An arginine on a loop of toxin HigB-2, from Methanosarcinales, was the most distinctive residue of this site, lying against both an aspartate and a tryptophan of the starting 76-residue minibinder. All the structures and binding outcomes here came from computational prediction, and none was measured.

Target: MVDVKFEAVPEFRKELKKLSKKYRSLNNDFENFQKVLTKTLPNHTSGTFEISGLGANVKTPIYKVKNFRSRDFRGKGCRSGFRIIYAHMQDSEKIIFIEIYHKSNKSNHVVETIKKYFEEI

Starting binder: DDEEEFERALERMSHEDAYYLDLAWYFYERNGGRVSDAKLRAAIRSFFGDEDSEEARRFERIARRYLRRWARRRAQ

That arginine was the target's R69. The site also took in nearby R71 and R74, a helical face including N32, K35, V36 and K39, and the loop after it. The binder met it largely through helix 2, helped by helices 1 and 3.

## Mutant 1: F47I

The binder's F47, on helix 3, packed against target K39 and made a backbone hydrogen bond to it. Introduced into the starting binder, F47I was a predicted setback. No reliable pose emerged, but a flat ring may cover lysine's hydrocarbon stem better than branched isoleucine does.

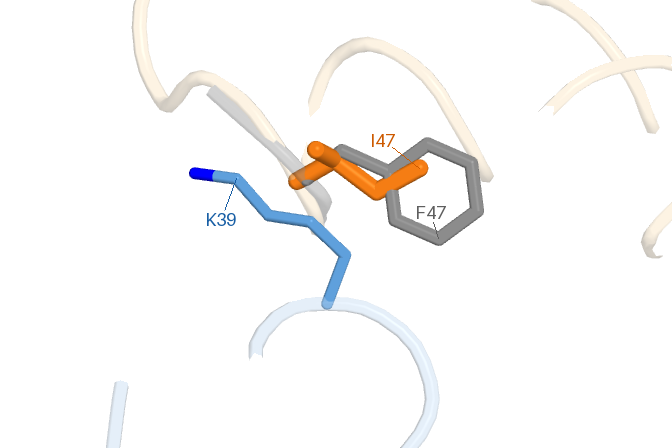
F47I laid onto the earlier pose beside target K39, with the old side chain gray, the new one orange and target residues blue. Only one of the repeated predictions is pictured each time, with dashes for its possible hydrogen bonds; the text counts only contacts that most of the models share.

## Mutant 2: Y19W, L23Y, E29A

On helix 2, Y19 lay against target N32, K35 and V36, L23 against V36 and K39, and E29 grazed target S46. Relative to the running best, still the start, this mutant was predicted to bind far worse. It could not be placed confidently. Two larger side chains a turn apart may have crowded the target helix.

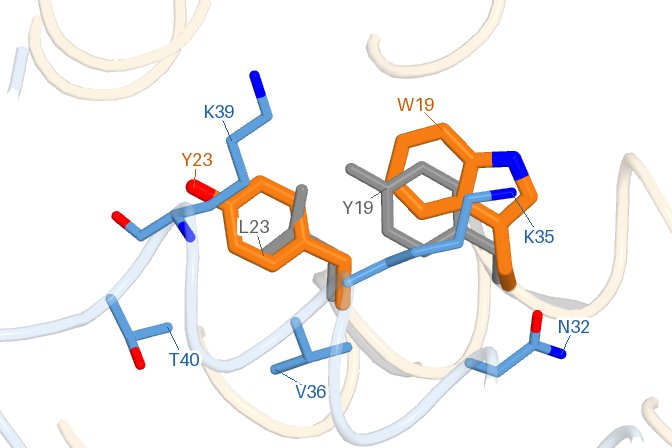
Y19W and L23Y laid onto the earlier pose, with target N32, K35, V36 and K39.

## Mutant 3: E7G

E7, on helix 1, only brushed target R74 and G75. The glycine mutant was predicted to associate more readily and became the running best. G7 just grazed G75, so no new contact explained the gain. Losing the side chain may have let helix 1 settle against the loop.

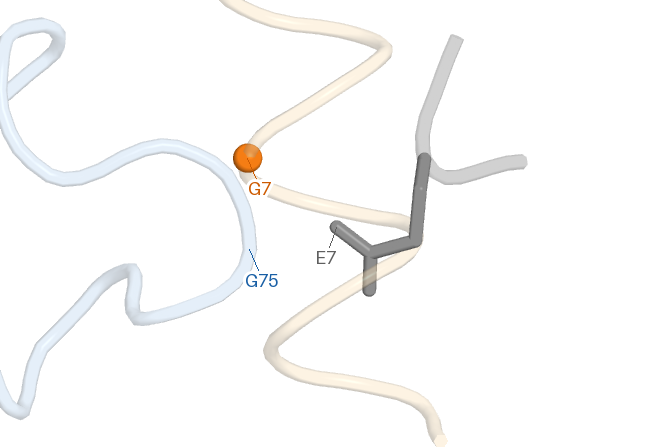
E7G near target G75, with the old binder laid onto the new pose.

## Mutant 4: F6Y, E11S, Y19F

F6 rested on target R69, E11 had a salt bridge to R74 and a backbone hydrogen bond to R71, and Y19 covered N32, K35 and V36. With these changes the binder gripped better in the model, and all were kept.

Y6 added a hydrogen bond to target R69 and packing on C78. S11 gave up the salt bridge and only skimmed R71, while F19 lay on K35, V36 and K39. That greasy patch of valine and lysine stems plausibly suited phenylalanine, though no single change could be credited.

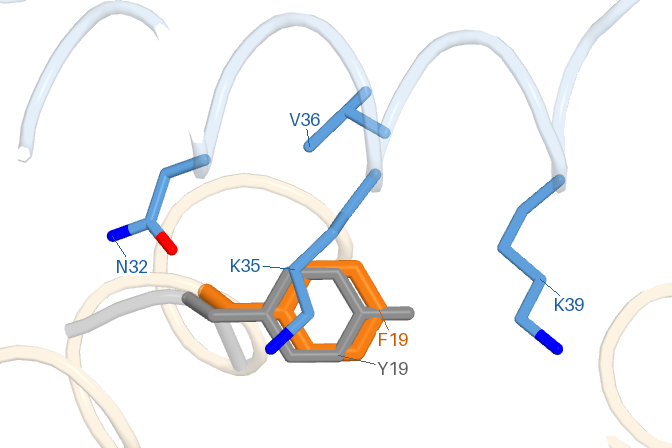
Y19F with target N32, K35, V36 and K39.

## Mutant 5: D22R, S46R, D52E

D22, on helix 2, now barely reached target N32, V36 and R69. The binder's S46 (helix 3) and D52 (a loop) had no steady contact. Together, the changes were a large predicted setback.

R22 formed a salt bridge to target D29 and a hydrogen bond to R69's backbone, R46 bonded to T40's backbone, and E52 touched nothing. These attractive contacts did not explain the loss, though extra positive charge near a basic site may have carried a cost.

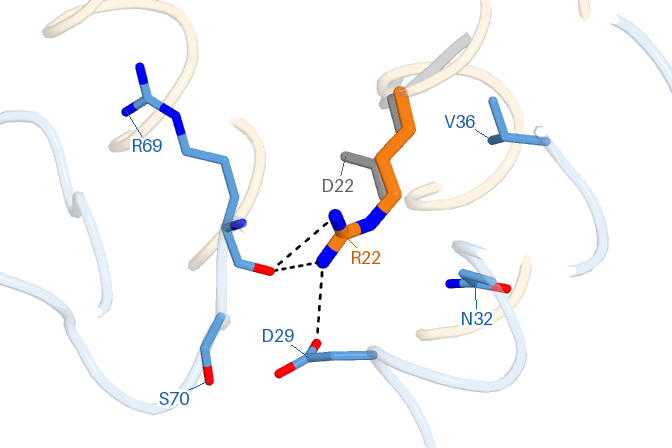
D22R with target D29, N32, V36, R69 and S70.

## Mutant 6: D22R, S46R, E54D

The same two arginines replaced the lightly engaged D22 and the idle S46, this time alongside a change at E54, on helix 4 and clear of the target. Predicted binding was far worse than for the running best. R22 repeated its bonds, R46 merely grazed target M1, D54 stayed clear, and binder L10 gained packing on target C78. Two similar losses cast suspicion on the shared arginines in this background.

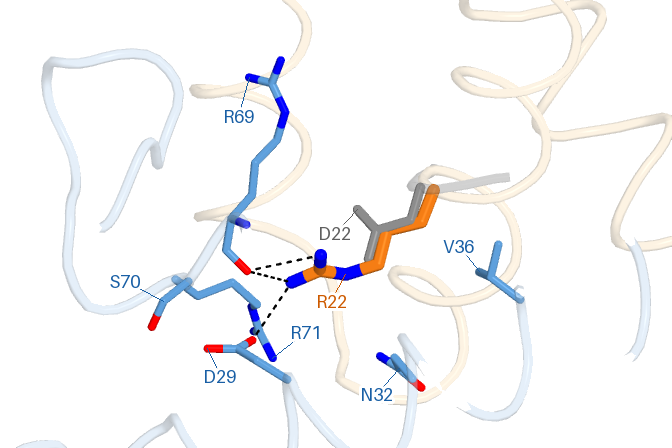
D22R with target D29, N32, V36, R69 and R71.

## Mutant 7: F27V, S46R, E54D

None of the binder's F27 (helix 2), S46 or E54 touched the target steadily. This mutant was predicted to associate more readily, and it became the running best.

R46 hydrogen-bonded to target T40's backbone and binder L23 gained packing on V36, while V27 and D54 made no steady contact. Arginine's reach suits a backbone carbonyl across a gap. Compared with mutant 6, keeping D22, adding V27, or both made the difference.

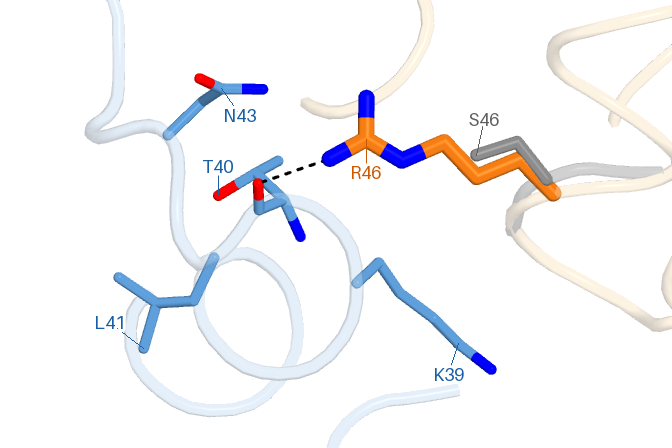
S46R with target K39, T40, L41 and N43.

## Mutant 8: F47W

F47 still packed on target K39 and bonded to it through the backbone. With tryptophan there, the predicted grip was worse.

W47 kept both contacts and added a hydrogen bond to K39's backbone, and binder D22 gained packing on V36. However, the binder's Y26, E29 and F48 lost their packing on target N43, S46 and K39, respectively. The larger ring probably displaced its neighbors.

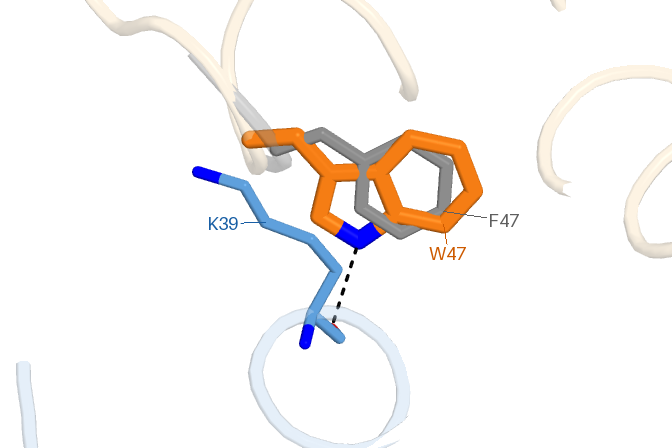
F47W beside target K39.

## Mutant 9: Y6A, L10F, L23H

Y6 bonded to target R69 and packed on it and C78, L10 lay on R69 and R71, and L23 on V36 and K39. The trio was a large predicted setback, leaving no trustworthy pose. Removing a ring from R69, enlarging its neighbor or putting polar histidine against valine could each have hurt.

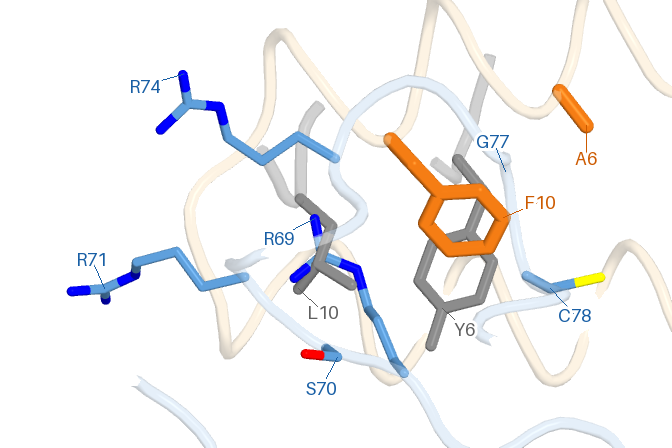
L10F and Y6A with target R69, R71, R74 and C78.

## Mutant 10: Y6W, A18G, Y26L

Y6 held target R69 and C78, while on helix 2, A18 grazed N32 and R71, and Y26 packed on T40 and N43, hydrogen-bonding to the latter. This mutant was predicted to bind far worse than the running best, and its placement was uncertain. Leucine lacks tyrosine's reach and hydroxyl, and glycine can loosen a helix, so either was a plausible cause.

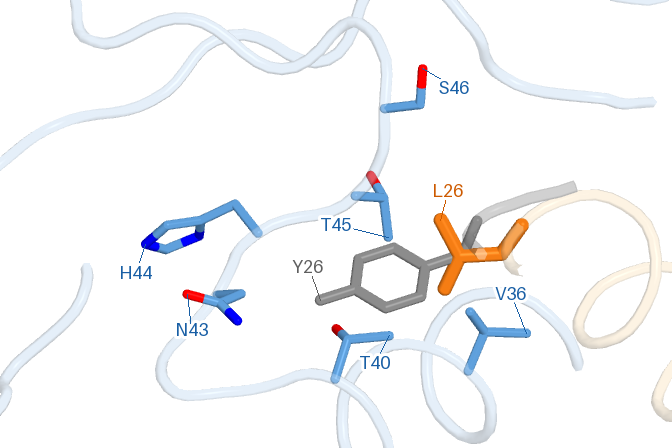
Y26L with target T40, N43, H44 and T45.

## Mutant 11: F19M, R46Q, F47Y

F19 covered target K35, V36 and K39, R46 bonded to T40's backbone, and F47 held K39. The mutant was predicted to associate far less readily.

M19 packed on target N32 and K35 but left V36 and K39, and Q46 only brushed M1 and K39. Y47 kept the old contacts, so the lost ring at 19 and shorter reach at 46 were the likelier causes.

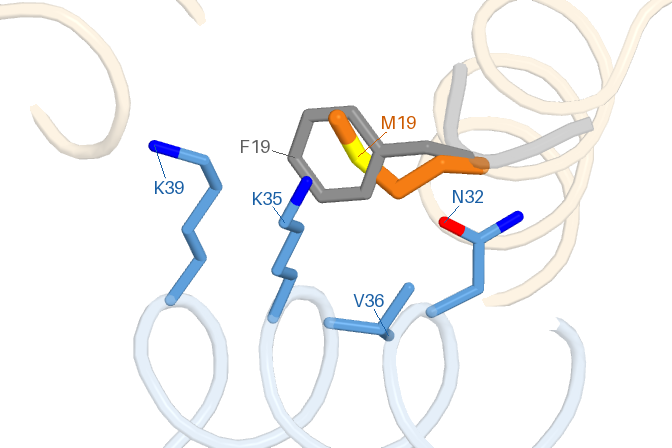
F19M with target N32, K35, V36 and K39.

## Mutant 12: Y6E, G7A, Y26M

Y6 sat on target R69 and C78, G7 skimmed G75 and G77, and Y26 lay on T40 and N43. With these changes the modelled grip was far worse, with no dependable pose. Glutamate might have paired with R69, but any such benefit apparently could not offset losing two rings and adding a methyl near the target's glycines.

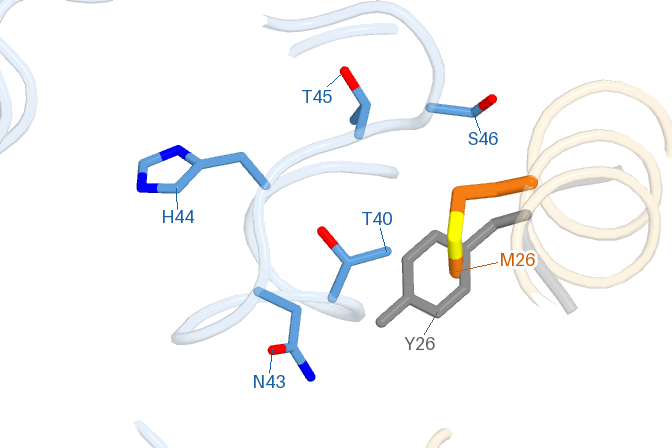
Y26M with target T40, N43, H44 and T45.

## Mutant 13: E4Y, S11A, R46I

E4, on helix 1, had no steady contact, S11 brushed target R71, and R46 bonded to T40's backbone. The combination was a large predicted setback.

Y4 grazed target G75 and A11 packed on R74, but I46 only skimmed M1, and binder Y26 lost its packing on N43. Isoleucine's side chain cannot donate a hydrogen bond, which may have loosened this end of the interface.

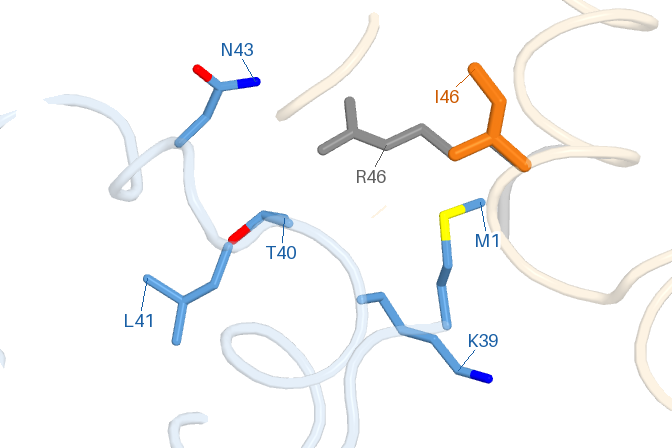
R46I with target M1, K39, T40 and N43.

## Mutant 14: D22R, R30A, E51P

D22 barely reached target V36 and R69, R30 on helix 2 grazed N43, and E51 sat in a loop without steady contact. This mutant was predicted to bind better and took over as the running best.

R22 again bonded to target D29 and R69's backbone, while A30 and P51 stayed clear. Binder L10 and H15 gained hydrogen bonds to target R71 and N32, and Y26 traded packing on N43 for T45. Binder Y6 and L23 lost their packing on C78 and V36.

R22 had made the same bonds in mutants 5 and 6, so context evidently mattered. Removing R30 may have eased charge repulsion, or proline may have steadied the loop, and V27 was now present too.

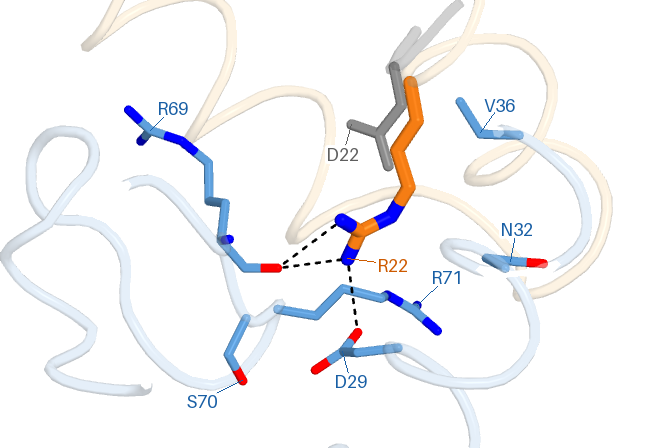
D22R with target D29, N32, V36, R69 and R71.

## Mutant 15: Y6W

Y6 now only packed on target R69. The tryptophan mutant was predicted to associate about as readily as the running best and was not kept. W6 lay on R69 and also reached C78, suggesting that either ring could cover the arginine, and that mutant 10's loss owed more to its other changes.

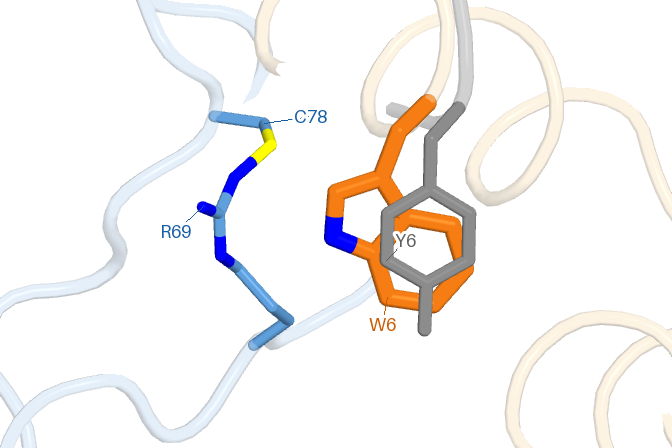
Y6W with target R69 and C78.

## Mutant 16: F19Y, R22W, R46S

F19 covered target K35, V36 and K39, R22 bonded to D29 and R69, and R46 bonded to T40's backbone and N43. With all three replaced, the predicted grip was about the same, and the running best stayed.

Y19 shifted to target N32, K35 and V36, serine 46 made no steady contact, and W22 packed broadly on N32, F33, V36, F68 and R69. Binder L10 and A18 gained packing, while L10's bond to target R71 and Y26's contact with T45 disappeared. Tryptophan's large surface may have compensated for the lost polar bonds.

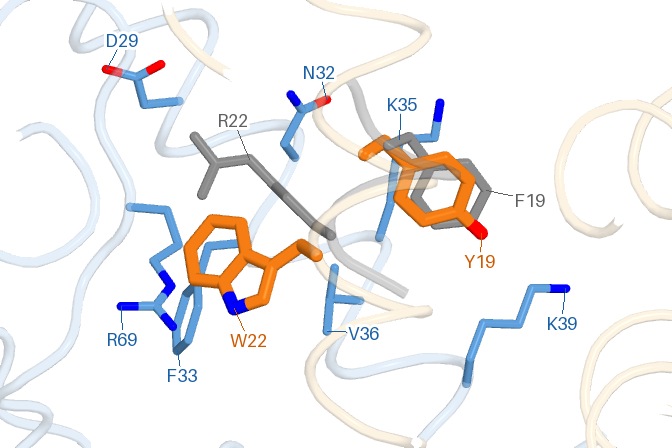
R22W and F19Y with target D29, N32, F33, V36 and R69.

## Mutant 17: M13E, E29T, F47E

M13, in a loop, made a backbone hydrogen bond to target R71, E29 packed on and bonded to target S46, and F47 held K39. These changes were a large predicted setback, and no convincing pose formed. Glutamates near basic residues look appealing, but K39 seemed to want a ring along its stem. Shortening E29 may also have contributed.

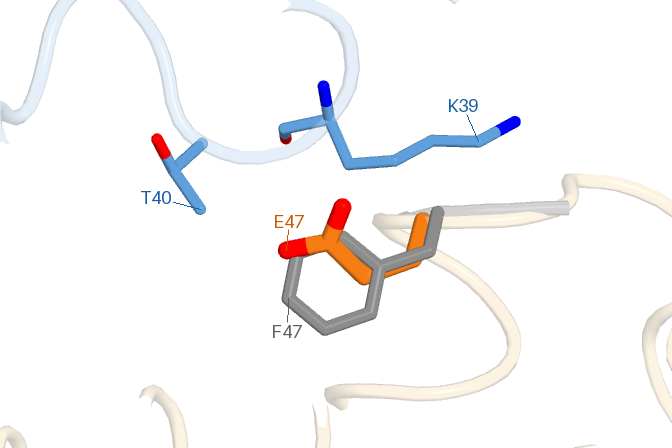
F47E laid onto the earlier pose, with target K39 and T40.

## Mutant 18: H15P, F19Y, R46S

H15, early in helix 2, packed on target N28 and E31 and bonded to N32 through both side chain and backbone. F19 covered K35, V36 and K39, and R46 bonded to T40 and N43. Predicted binding was far worse than for the running best.

The binder moved to a different pose, with P15 grazing target M89, Y19 on V9, M89, I96, Y117 and F118, and serine 46 bonding through its backbone to R13. Proline, lacking both a backbone NH and histidine's polar ring, was the main suspect. The other changes had been tolerated in mutant 16, although W22 accompanied them there.

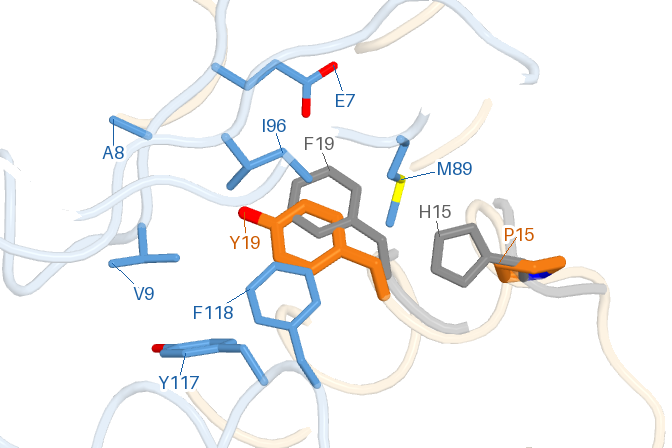
F19Y and H15P with target V9, M89, I96, Y117 and F118, the old binder laid onto the new pose.

## Mutant 19: E4R, Y26I, R46L

E4 had no steady contact, Y26 packed on target T40 and T45, and R46 bonded to T40 and N43. The mutant was predicted to associate far less readily and gave no credible pose. Two aliphatic side chains probably suited this polar loop poorly, though the added charge at 4 could not be excluded.

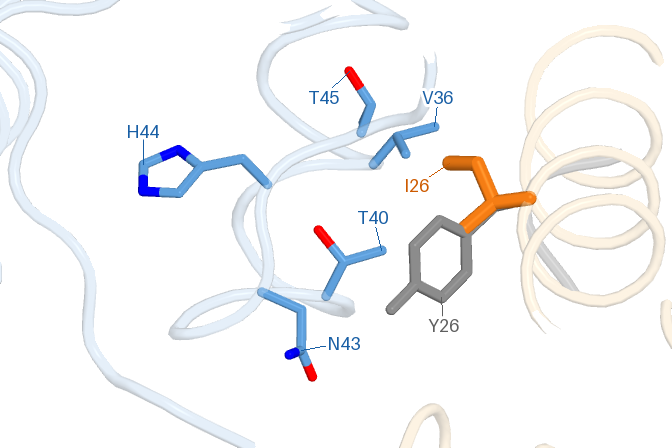
Y26I laid onto the earlier pose, with target V36, T40, N43 and T45.

## What the predictions favored

The best design overall was mutant 14, carrying F6Y, E7G, E11S, Y19F, D22R, F27V, R30A, S46R, E51P and E54D. It was predicted to bind far better than the start, with a confidently modelled interface.

Final binder: DDEEEYGRALSRMSHEDAFYLRLAWYVYEANGGRVSDAKLRAAIRRFFGDPDSDEARRFERIARRYLRRWARRRAQ

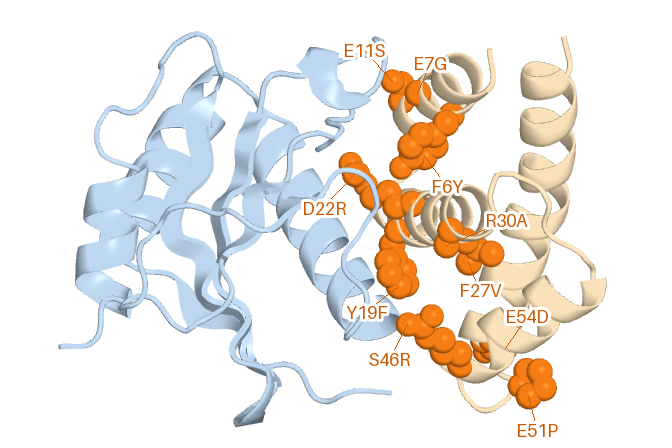
The final complex, with the target pale blue, the binder pale orange and side chains that differ from the start as orange spheres.

Along the target helix, the predictions favored aromatic and greasy side chains over V36 and the lysine stems, supplied by the binder's F19, L23, F47 and F48. Phenylalanine at 47 beat both isoleucine and tryptophan. The binder's H15 provided hydrogen bonds to target N32.

At the arginine loop, they favored tyrosine or tryptophan at binder position 6 against target R69, glycine over glutamate at 7, and hydrogen bonds to target R71 from binder residues 10, 11 and 13. Position 22 could take arginine, reaching target D29, or a broadly packing tryptophan, each in the right company.

Around target T40 to S46, they favored the binder's Y26, E29 and a long hydrogen-bond donor such as R46, although that arginine was dispensable in the W22 mutant.

The things to avoid, mostly inferred from combined changes, were proline at binder position 15, nonaromatic residues at 6, 19, 26 or 47, and enlarging 19 and 23 together. Extra contacts alone did not ensure better predicted binding.